# Reshaping a minibinder for an XRE family regulator

The target is an XRE family transcriptional regulator from Xanthomonadaceae, or possibly one domain of it.

Target sequence: MSPTARPLPMSPETAEALTSMGRAIRDARLARKLRHADLASRAGISVATLKRLERGDPTLAVGRFLEVLTALSPSLLADLVKTVRADPTGDALRRKAMGERSRREDF

Starting binder, 80 residues: NNGDISPENKAKQIALLQEVAQEGREIQKKSKLSPSQLAKKMIKIFMKKAKEKQPGLSEERKFLLKIVLEFAAALIAASQ

Modelled complex:
């Protein structure tokens, strides 16, 4: 079909994104003073798999990156989902409404 | 507000992330940046906003939120 072979499923941009995410996970592990074995155990993966993930190995499913994100902090996946919700107008209106409710701080 | 974050401060941090993600979507509509380029811009915007609005954020919290933004940028760039 295409006159040029399309890149494998990992375009250069996607490969760079995986490398970036892997590096961020490594940095977060180091900031928490965790050894590979510590984070791998929390995430339910092998040390070898964690090392591949920290290098951004494109053969690993994205879900694996999300599992490790959760192992670093249980709230990070929820924070990600909240951050990337795709309705900008509705998100702005919801944030305003939530801010109004939050300002009723009776605690 | 250091290692233990109040619900109010967490909500403020999420609101900041949502602002940054919205700005990232606007940038991407105009520029079609790679995921890495978009992440850099979004993180820079976040760090500036956090310094202004949440100057007490620990380095660990900033790294964790940076991870969220790296992933968010990848998703935004892939959706464009």
């Amino acid at each position: 079909m295409s006159p040029t072979a399309r890149p494998l499923p990992m375009s250069p941009e996607t490969a760079e994104a995986l490398t970036s995410m892997g590096r961020a996970i490594r940095d977060a592990r180091l900031a928490r003073k965790l050894r590979h074995a510590d984070l791998a155990s929390r995430a339910g993966i092998s040390v070898a798999t964690l090392k591949r993930l920290e290098r951004g190995d494109p053969t690993l499913a994205v879900g694996r990156f999300l599992e490790v994100l959760t192992a670093l902090s249980p709230s990070l996946l929820a924070d990600l989902v909240k951050t990337v919700r795709a309705d900008p107008t509705g998100d702005a209106l919801r944030r305003k409404a939530m801010g109004e409710r939050s300002r009723r701080e009776d605690f | 507000n250091n290692g233990d974050i109040s619900p109010e401060n967490k909500a403020k941090q999420i609101a900041l992330l949502q602002e940054v993600a919205q700005e990232g979507r606007e940038i991407q509509k105009k520029s079609k940046l790679s995921p890495s380029q978009l992440a850099k811009k979004m993180i820079k915007i976040f760090m500036k906003k956090a310094k202004e609005k949440q100057p007490g954020l620990s380095e660990e919290r900033k790294f964790l939120l940076k991870i969220v933004l790296e992933f968010a940028a990848a998703l935004i760039a892939a959706s464009q």

The binder's first helix lies along target residues Asp79 to Val84, and its second begins beside target Ala17. Its third presents a mostly hydrophobic face to target Met21, Ala24, Ala28, Leu76 and Leu80.

All structures and binding effects here are computed, and none has been tested experimentally. Each step changes the incumbent, the best design so far, which stays in place until beaten.

## S34V+A72V

Where does S34V+A72V stand relative to the incumbent? Behind it in predicted binding. Binder Ser34, in a loop, grazes target Glu16, while Ala72 in helix 3 sits near target Leu80, Thr83 and Val84. With both valines, the model finds no reliable placement. Either branched side chain might crowd its surroundings.

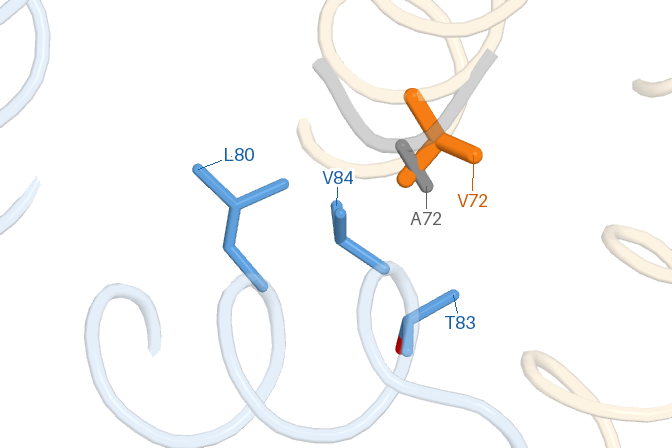
A72V beside target Leu80, Thr83 and Val84, with the old side chain gray, the new one orange and target residues blue. Here and below, any dashes link polar atoms that lie close in one sampled model; the description keeps to bonds found in a majority of the models.

## A15M

Would A15M disrupt binding? No, predicted binding looks undisturbed, and the incumbent stays. Binder Ala15 in helix 1 only brushes target Arg95, and methionine finds no lasting partner, suggesting a peripheral position.

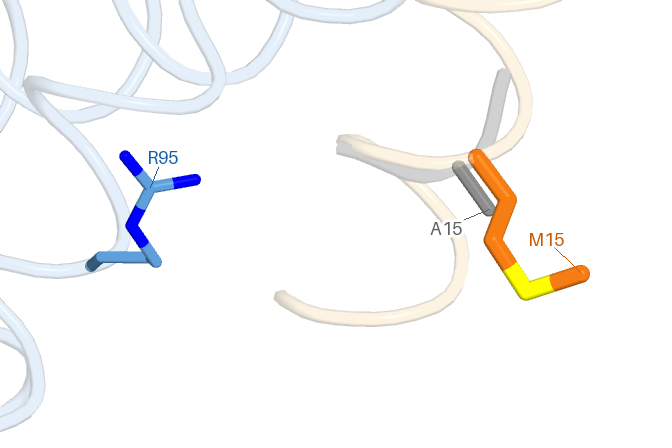
A15M near target Arg95.

## F63M

Does F63M improve, impair or maintain binding? It likely impairs it, according to the model. Binder Phe63 in helix 3 rests against target Ala31, whereas the methionine variant has no dependable pose. A flat, rigid ring may cover this small side chain better than a flexible one can.

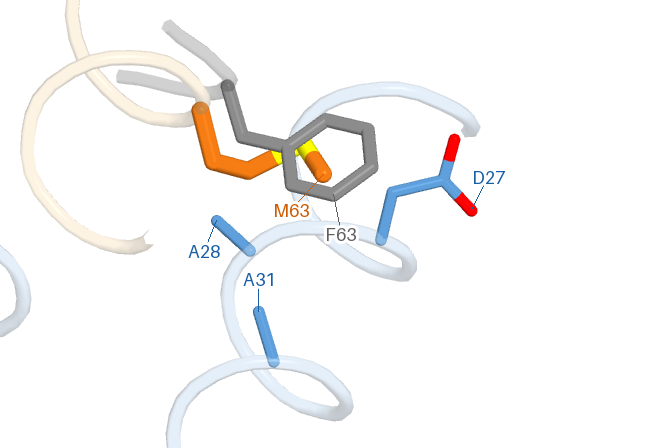
F63M with target Asp27, Ala28 and Ala31.

## I14M+L64T

If the binder carried I14M+L64T, would binding get stronger? No, it is predicted to weaken. Binder Ile14 lies against target Asp79 and Lys82, and Leu64 against target Leu76. The variant cannot be placed with confidence, so the responsible change is unclear.

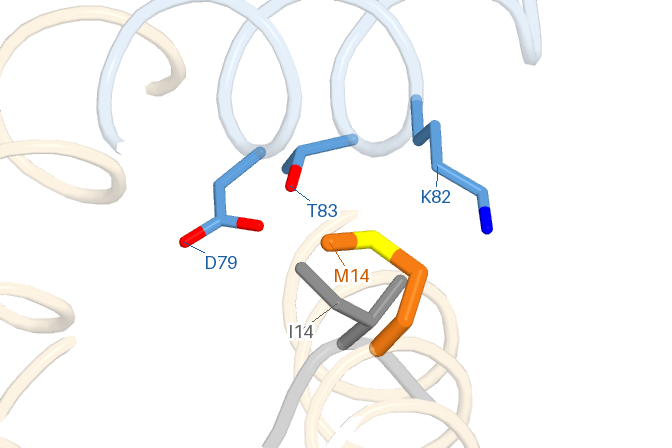
I14M with target Asp79, Lys82 and Thr83.

## A74I

Is it true that the A74I variant binds less tightly than the incumbent? Yes, in the prediction it does. Binder Ala74 in helix 3 nestles against target Met21. With isoleucine the pose becomes uncertain, perhaps because there is little room for a larger side chain.

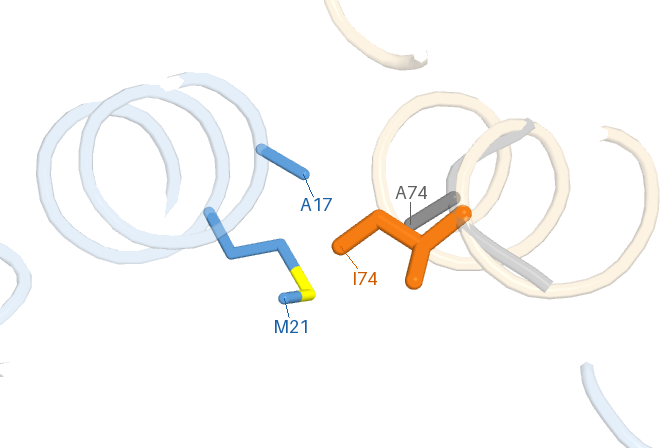
A74I overlaid on the incumbent's pose, with target Ala17 and Met21.

## K10N+S34D

Can you tell whether K10N+S34D improves or worsens binding? It is predicted to worsen it. Asparagine cannot keep binder Lys10's salt bridge to target Asp79, and Asp34 brings negative charge near target Glu16. Either could matter, but no convincing complex emerges to check.

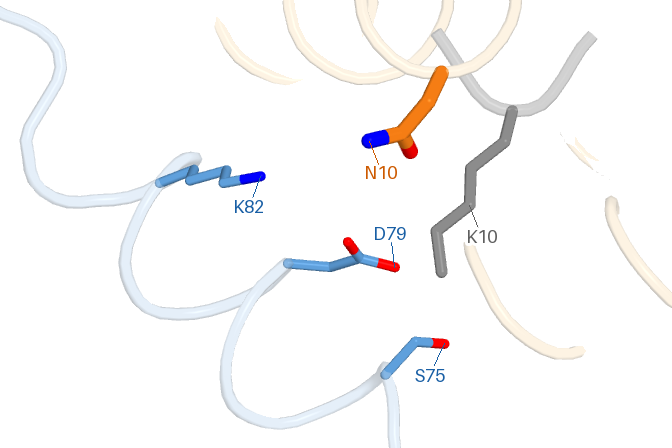
K10N with target Ser75, Asp79 and Lys82.

## S36D+L64D

Where does S36D+L64D stand relative to the incumbent? Far ahead in predicted binding, and it becomes the new incumbent.

Binder Ser36 in helix 2 only skims target Ser20. Aspartate hydrogen-bonds to that serine and forms a salt bridge with target Arg23. Binder Asp64 keeps leucine's contact with target Leu76 and adds a salt bridge to target Arg32. Pairing acids with these arginines plausibly outweighs the loss of binder Lys10's bridge to Asp79, though the credit cannot be divided between the changes.

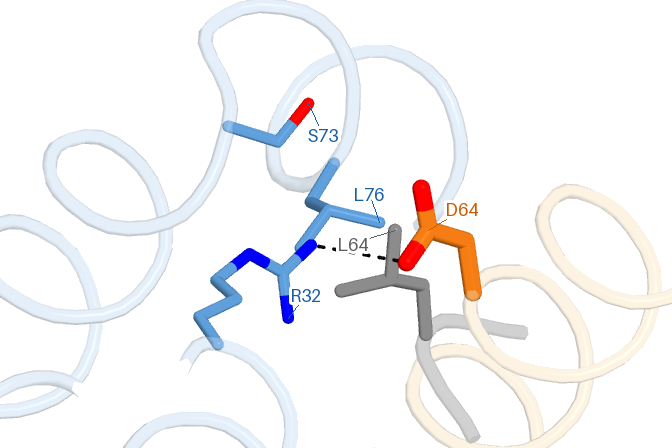
L64D with target Arg32, Ser73 and Leu76.

## D36E+E70A

Would D36E+E70A disrupt binding? Yes, predicted binding suffers badly. The longer binder Glu36 still pairs with target Arg23 but loses the hydrogen bond to Ser20. Binder position 70, now alanine, trades target Ala24 for Met21.

Elsewhere, binder Arg25 loses its hydrogen bond to the target's Val84 backbone, and Phe71 leaves target Ala24 and Ile25. The return of Lys10's bridge and new packing by binder Ile67 apparently do not compensate.

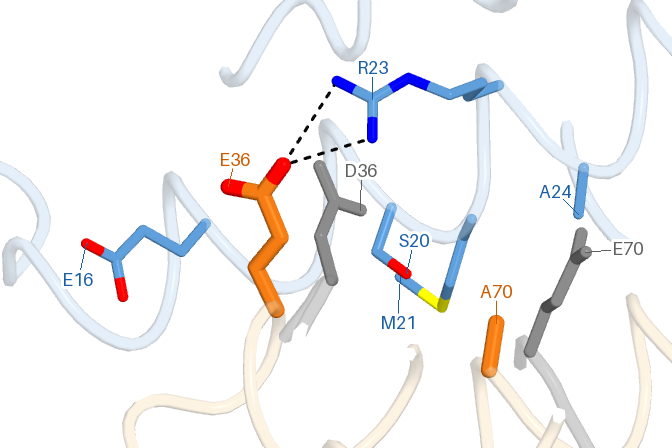
D36E+E70A with target Glu16, Ser20, Met21, Arg23 and Ala24.

## I14A+D64L

Does I14A+D64L improve, impair or maintain binding? The model expects severe impairment. Alanine shortens the binder side chain lying against target Asp79 and Lys82, and leucine removes the charge that pairs with target Arg32. No trustworthy pose remains, and both changes may contribute.

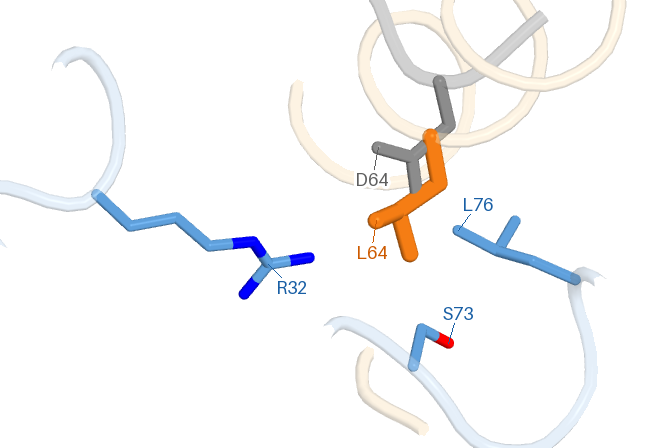
D64L with target Arg32, Ser73 and Leu76.

## F71L

If the binder carried F71L, would binding get stronger? Yes, it is predicted to, and this variant takes over as incumbent.

Binder Phe71 in helix 3 sits among target Met21, Ala24, Ile25, Leu69 and Leu80. Leucine keeps all but Ile25. Meanwhile binder Ile67 gains contact with target Ala24 and Phe63 with Asp27, although Glu70 also nears that like-charged aspartate. A smaller side chain that is still hydrophobic may let the helix seat better.

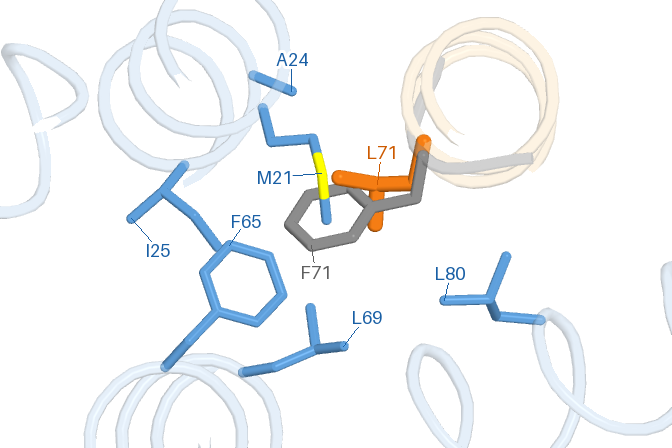
F71L among target Met21, Ala24, Ile25, Phe65, Leu69 and Leu80.

## I5Y+K10Y

Is it true that the I5Y+K10Y variant binds less tightly than the incumbent? No, it is predicted to bind more tightly, and both changes carry forward.

Binder Ile5, in a loop, has no stable partner, but tyrosine hydrogen-bonds to target Ser75. Binder Lys10, which bridges to target Asp79 in the incumbent, gives way to a tyrosine hydrogen-bonded to both Asp79 and Lys82. A hydroxyl can donate and accept, which may suit this mixed-charge patch. Binder Leu75 also gains target Leu80, while Ile14 loses Asp79. Neither tyrosine is tested alone.

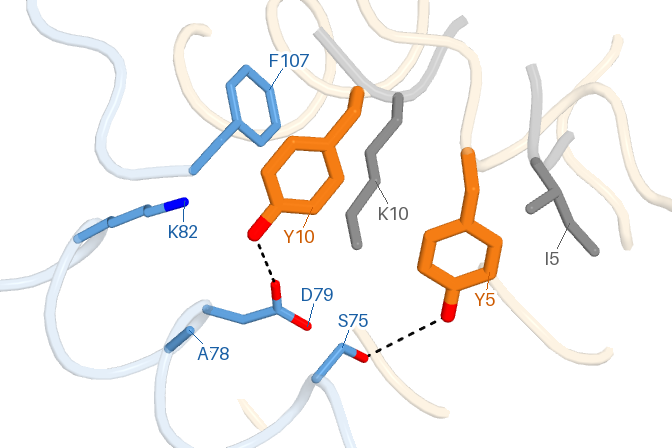
I5Y+K10Y with target Ser75, Ala78, Asp79, Lys82 and Phe107.

## I14W+A72Q

Can you tell whether I14W+A72Q improves or worsens binding? It greatly worsens predicted binding. Where binder Ile14 meets target Lys82, tryptophan spreads onto Asp79 and Thr83 too, and binder Gln72 presses on Thr83, which alanine only approached.

The pose shifts. Despite new contacts elsewhere, binder Leu17 and Gln18 leave target Thr83, and Gln18 loses its hydrogen bond to the Lys82 backbone. The added bulk probably displaces helix 1.

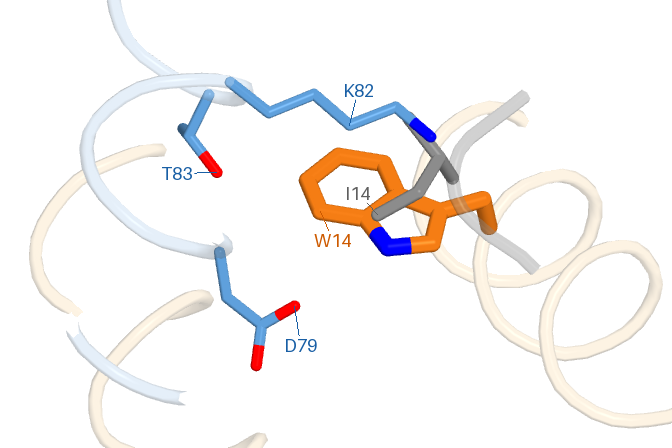
I14W with target Asp79, Lys82 and Thr83.

## R61K+D64M

Where does R61K+D64M stand relative to the incumbent? Far behind in predicted binding. Binder Arg61 in helix 3 hydrogen-bonds to target Ser75 and forms a salt bridge with Asp79. Lysine holds neither despite its charge, perhaps lacking arginine's reach and broad bonding group. Binder Met64 gives up target Arg32 and Leu76 and merely brushes Ser73, while Leu71 loses target Leu69.

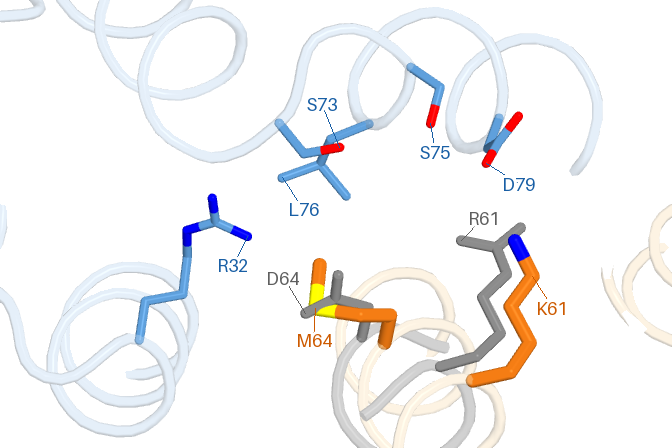
R61K+D64M with target Arg32, Ser73, Ser75, Leu76 and Asp79.

## A21D+I67E

Would A21D+I67E disrupt binding? Yes, heavily, by the model's estimate. Binder Ala21 lies near target Thr83, and Ile67 covers target Ala24 and Ala28. The variant has no credible placement. Neither site offers an evident positive partner, so burying an acid there is probably costly.

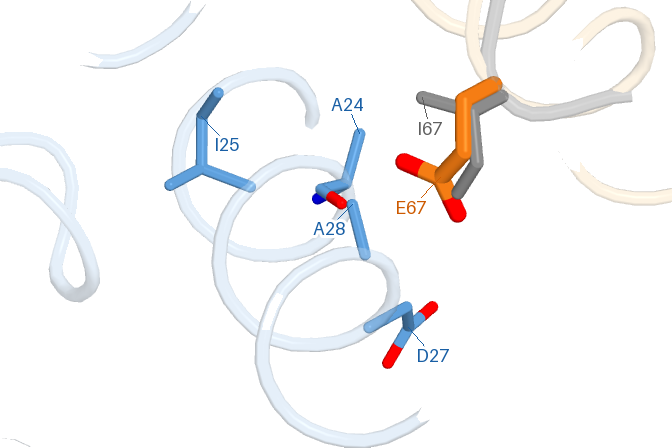
I67E overlaid on the incumbent's pose, with target Ala24, Ile25, Asp27 and Ala28.

## D36E+D64L

Does D36E+D64L improve, impair or maintain binding? A large impairment is predicted. Binder Glu36 again keeps target Arg23 but loses Ser20. Binder Leu64 cannot form the Arg32 salt bridge and only skirts Leu76, and Ile67 slips off target Ala24. The pattern points to aspartate at both positions, although neither change is isolated.

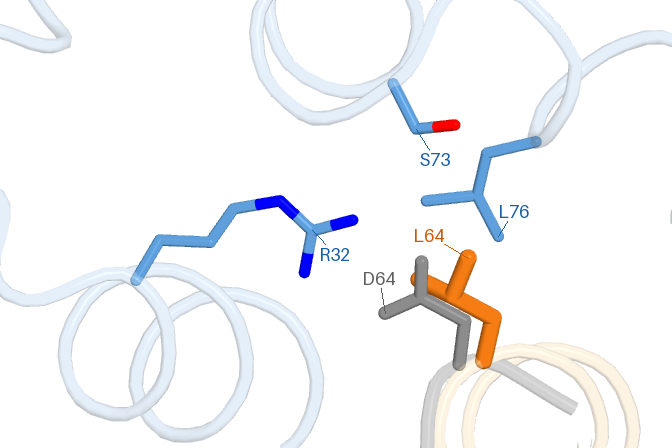
D64L beside target Arg32, Ser73 and Leu76.

## Y10W+P35G

If the binder carried Y10W+P35G, would binding get stronger? No, it is expected to weaken sharply. Binder Trp10 still hydrogen-bonds to target Asp79 but only leans on Lys82, losing tyrosine's bond there. Binder Pro35 sits against target Glu16 and Ala17, whereas glycine just grazes Ser20. Glycine's flexibility may also loosen the start of helix 2.

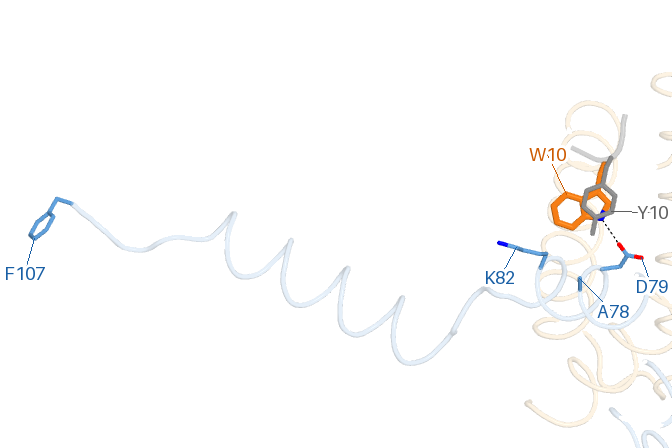
Y10W with target Ala78, Asp79, Lys82 and Phe107.

## L17F+L71D

Is it true that the L17F+L71D variant binds less tightly than the incumbent? Yes, much less tightly in the prediction. Phenylalanine enlarges binder Leu17 against target Thr83, and Asp71 puts a charge where leucine meets target Met21, Ala24, Leu69 and Leu80. The pose is unresolved. Burying that charge is a plausible cause, but the ring may contribute.

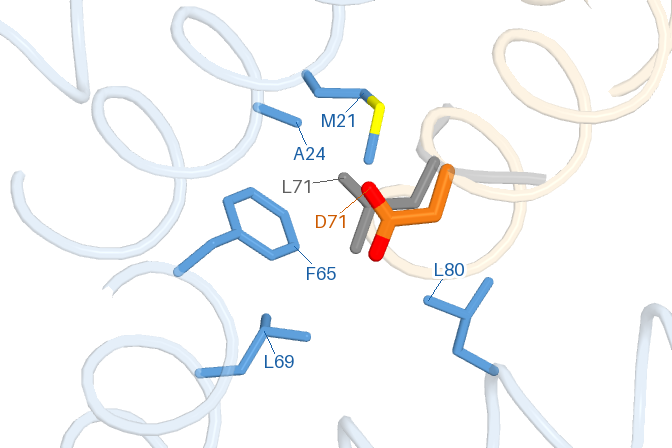
L71D overlaid on the incumbent's pose, with target Met21, Ala24, Phe65, Leu69 and Leu80.

## What this target wants

The best design carries I5Y+K10Y+S36D+L64D+F71L. It is predicted to bind far better than the start, with a confidently modeled interface.

Final sequence: NNGDYSPENYAKQIALLQEVAQEGREIQKKSKLSPDQLAKKMIKIFMKKAKEKQPGLSEERKFDLKIVLELAAALIAASQ

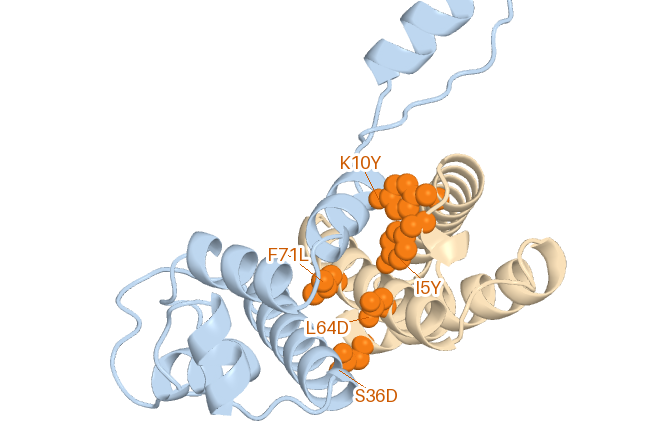
The final complex, with the target pale blue, the binder pale orange and side chains that differ from the start as orange spheres.

The predictions favor a hydrophobic center on binder helix 3. Leucine at 71 fits among target Met21, Leu69 and Leu80, supported by Ile67, Val68 and Leu75. Position 63 prefers phenylalanine to methionine against target Ala31, and position 74 prefers alanine to isoleucine against Met21.

Around that center, they favor matched polar partners: aspartates at binder 36 and 64 for target Arg23 and Arg32, and Arg61 with tyrosines at 5 and 10 for the patch around target Ser75, Asp79 and Lys82. Binder Ile14, Leu17, Gln18 and Arg25 hold helix 1 along target Lys82 to Val84, while Pro35 rests on Glu16 and Ala17.

They argue against acids in the hydrophobic center, extra bulk near target Thr83, and assuming that equal charge makes an equal substitute. Most of this evidence comes from paired changes, so the individual preferences are clearest at binder positions 63, 71 and 74.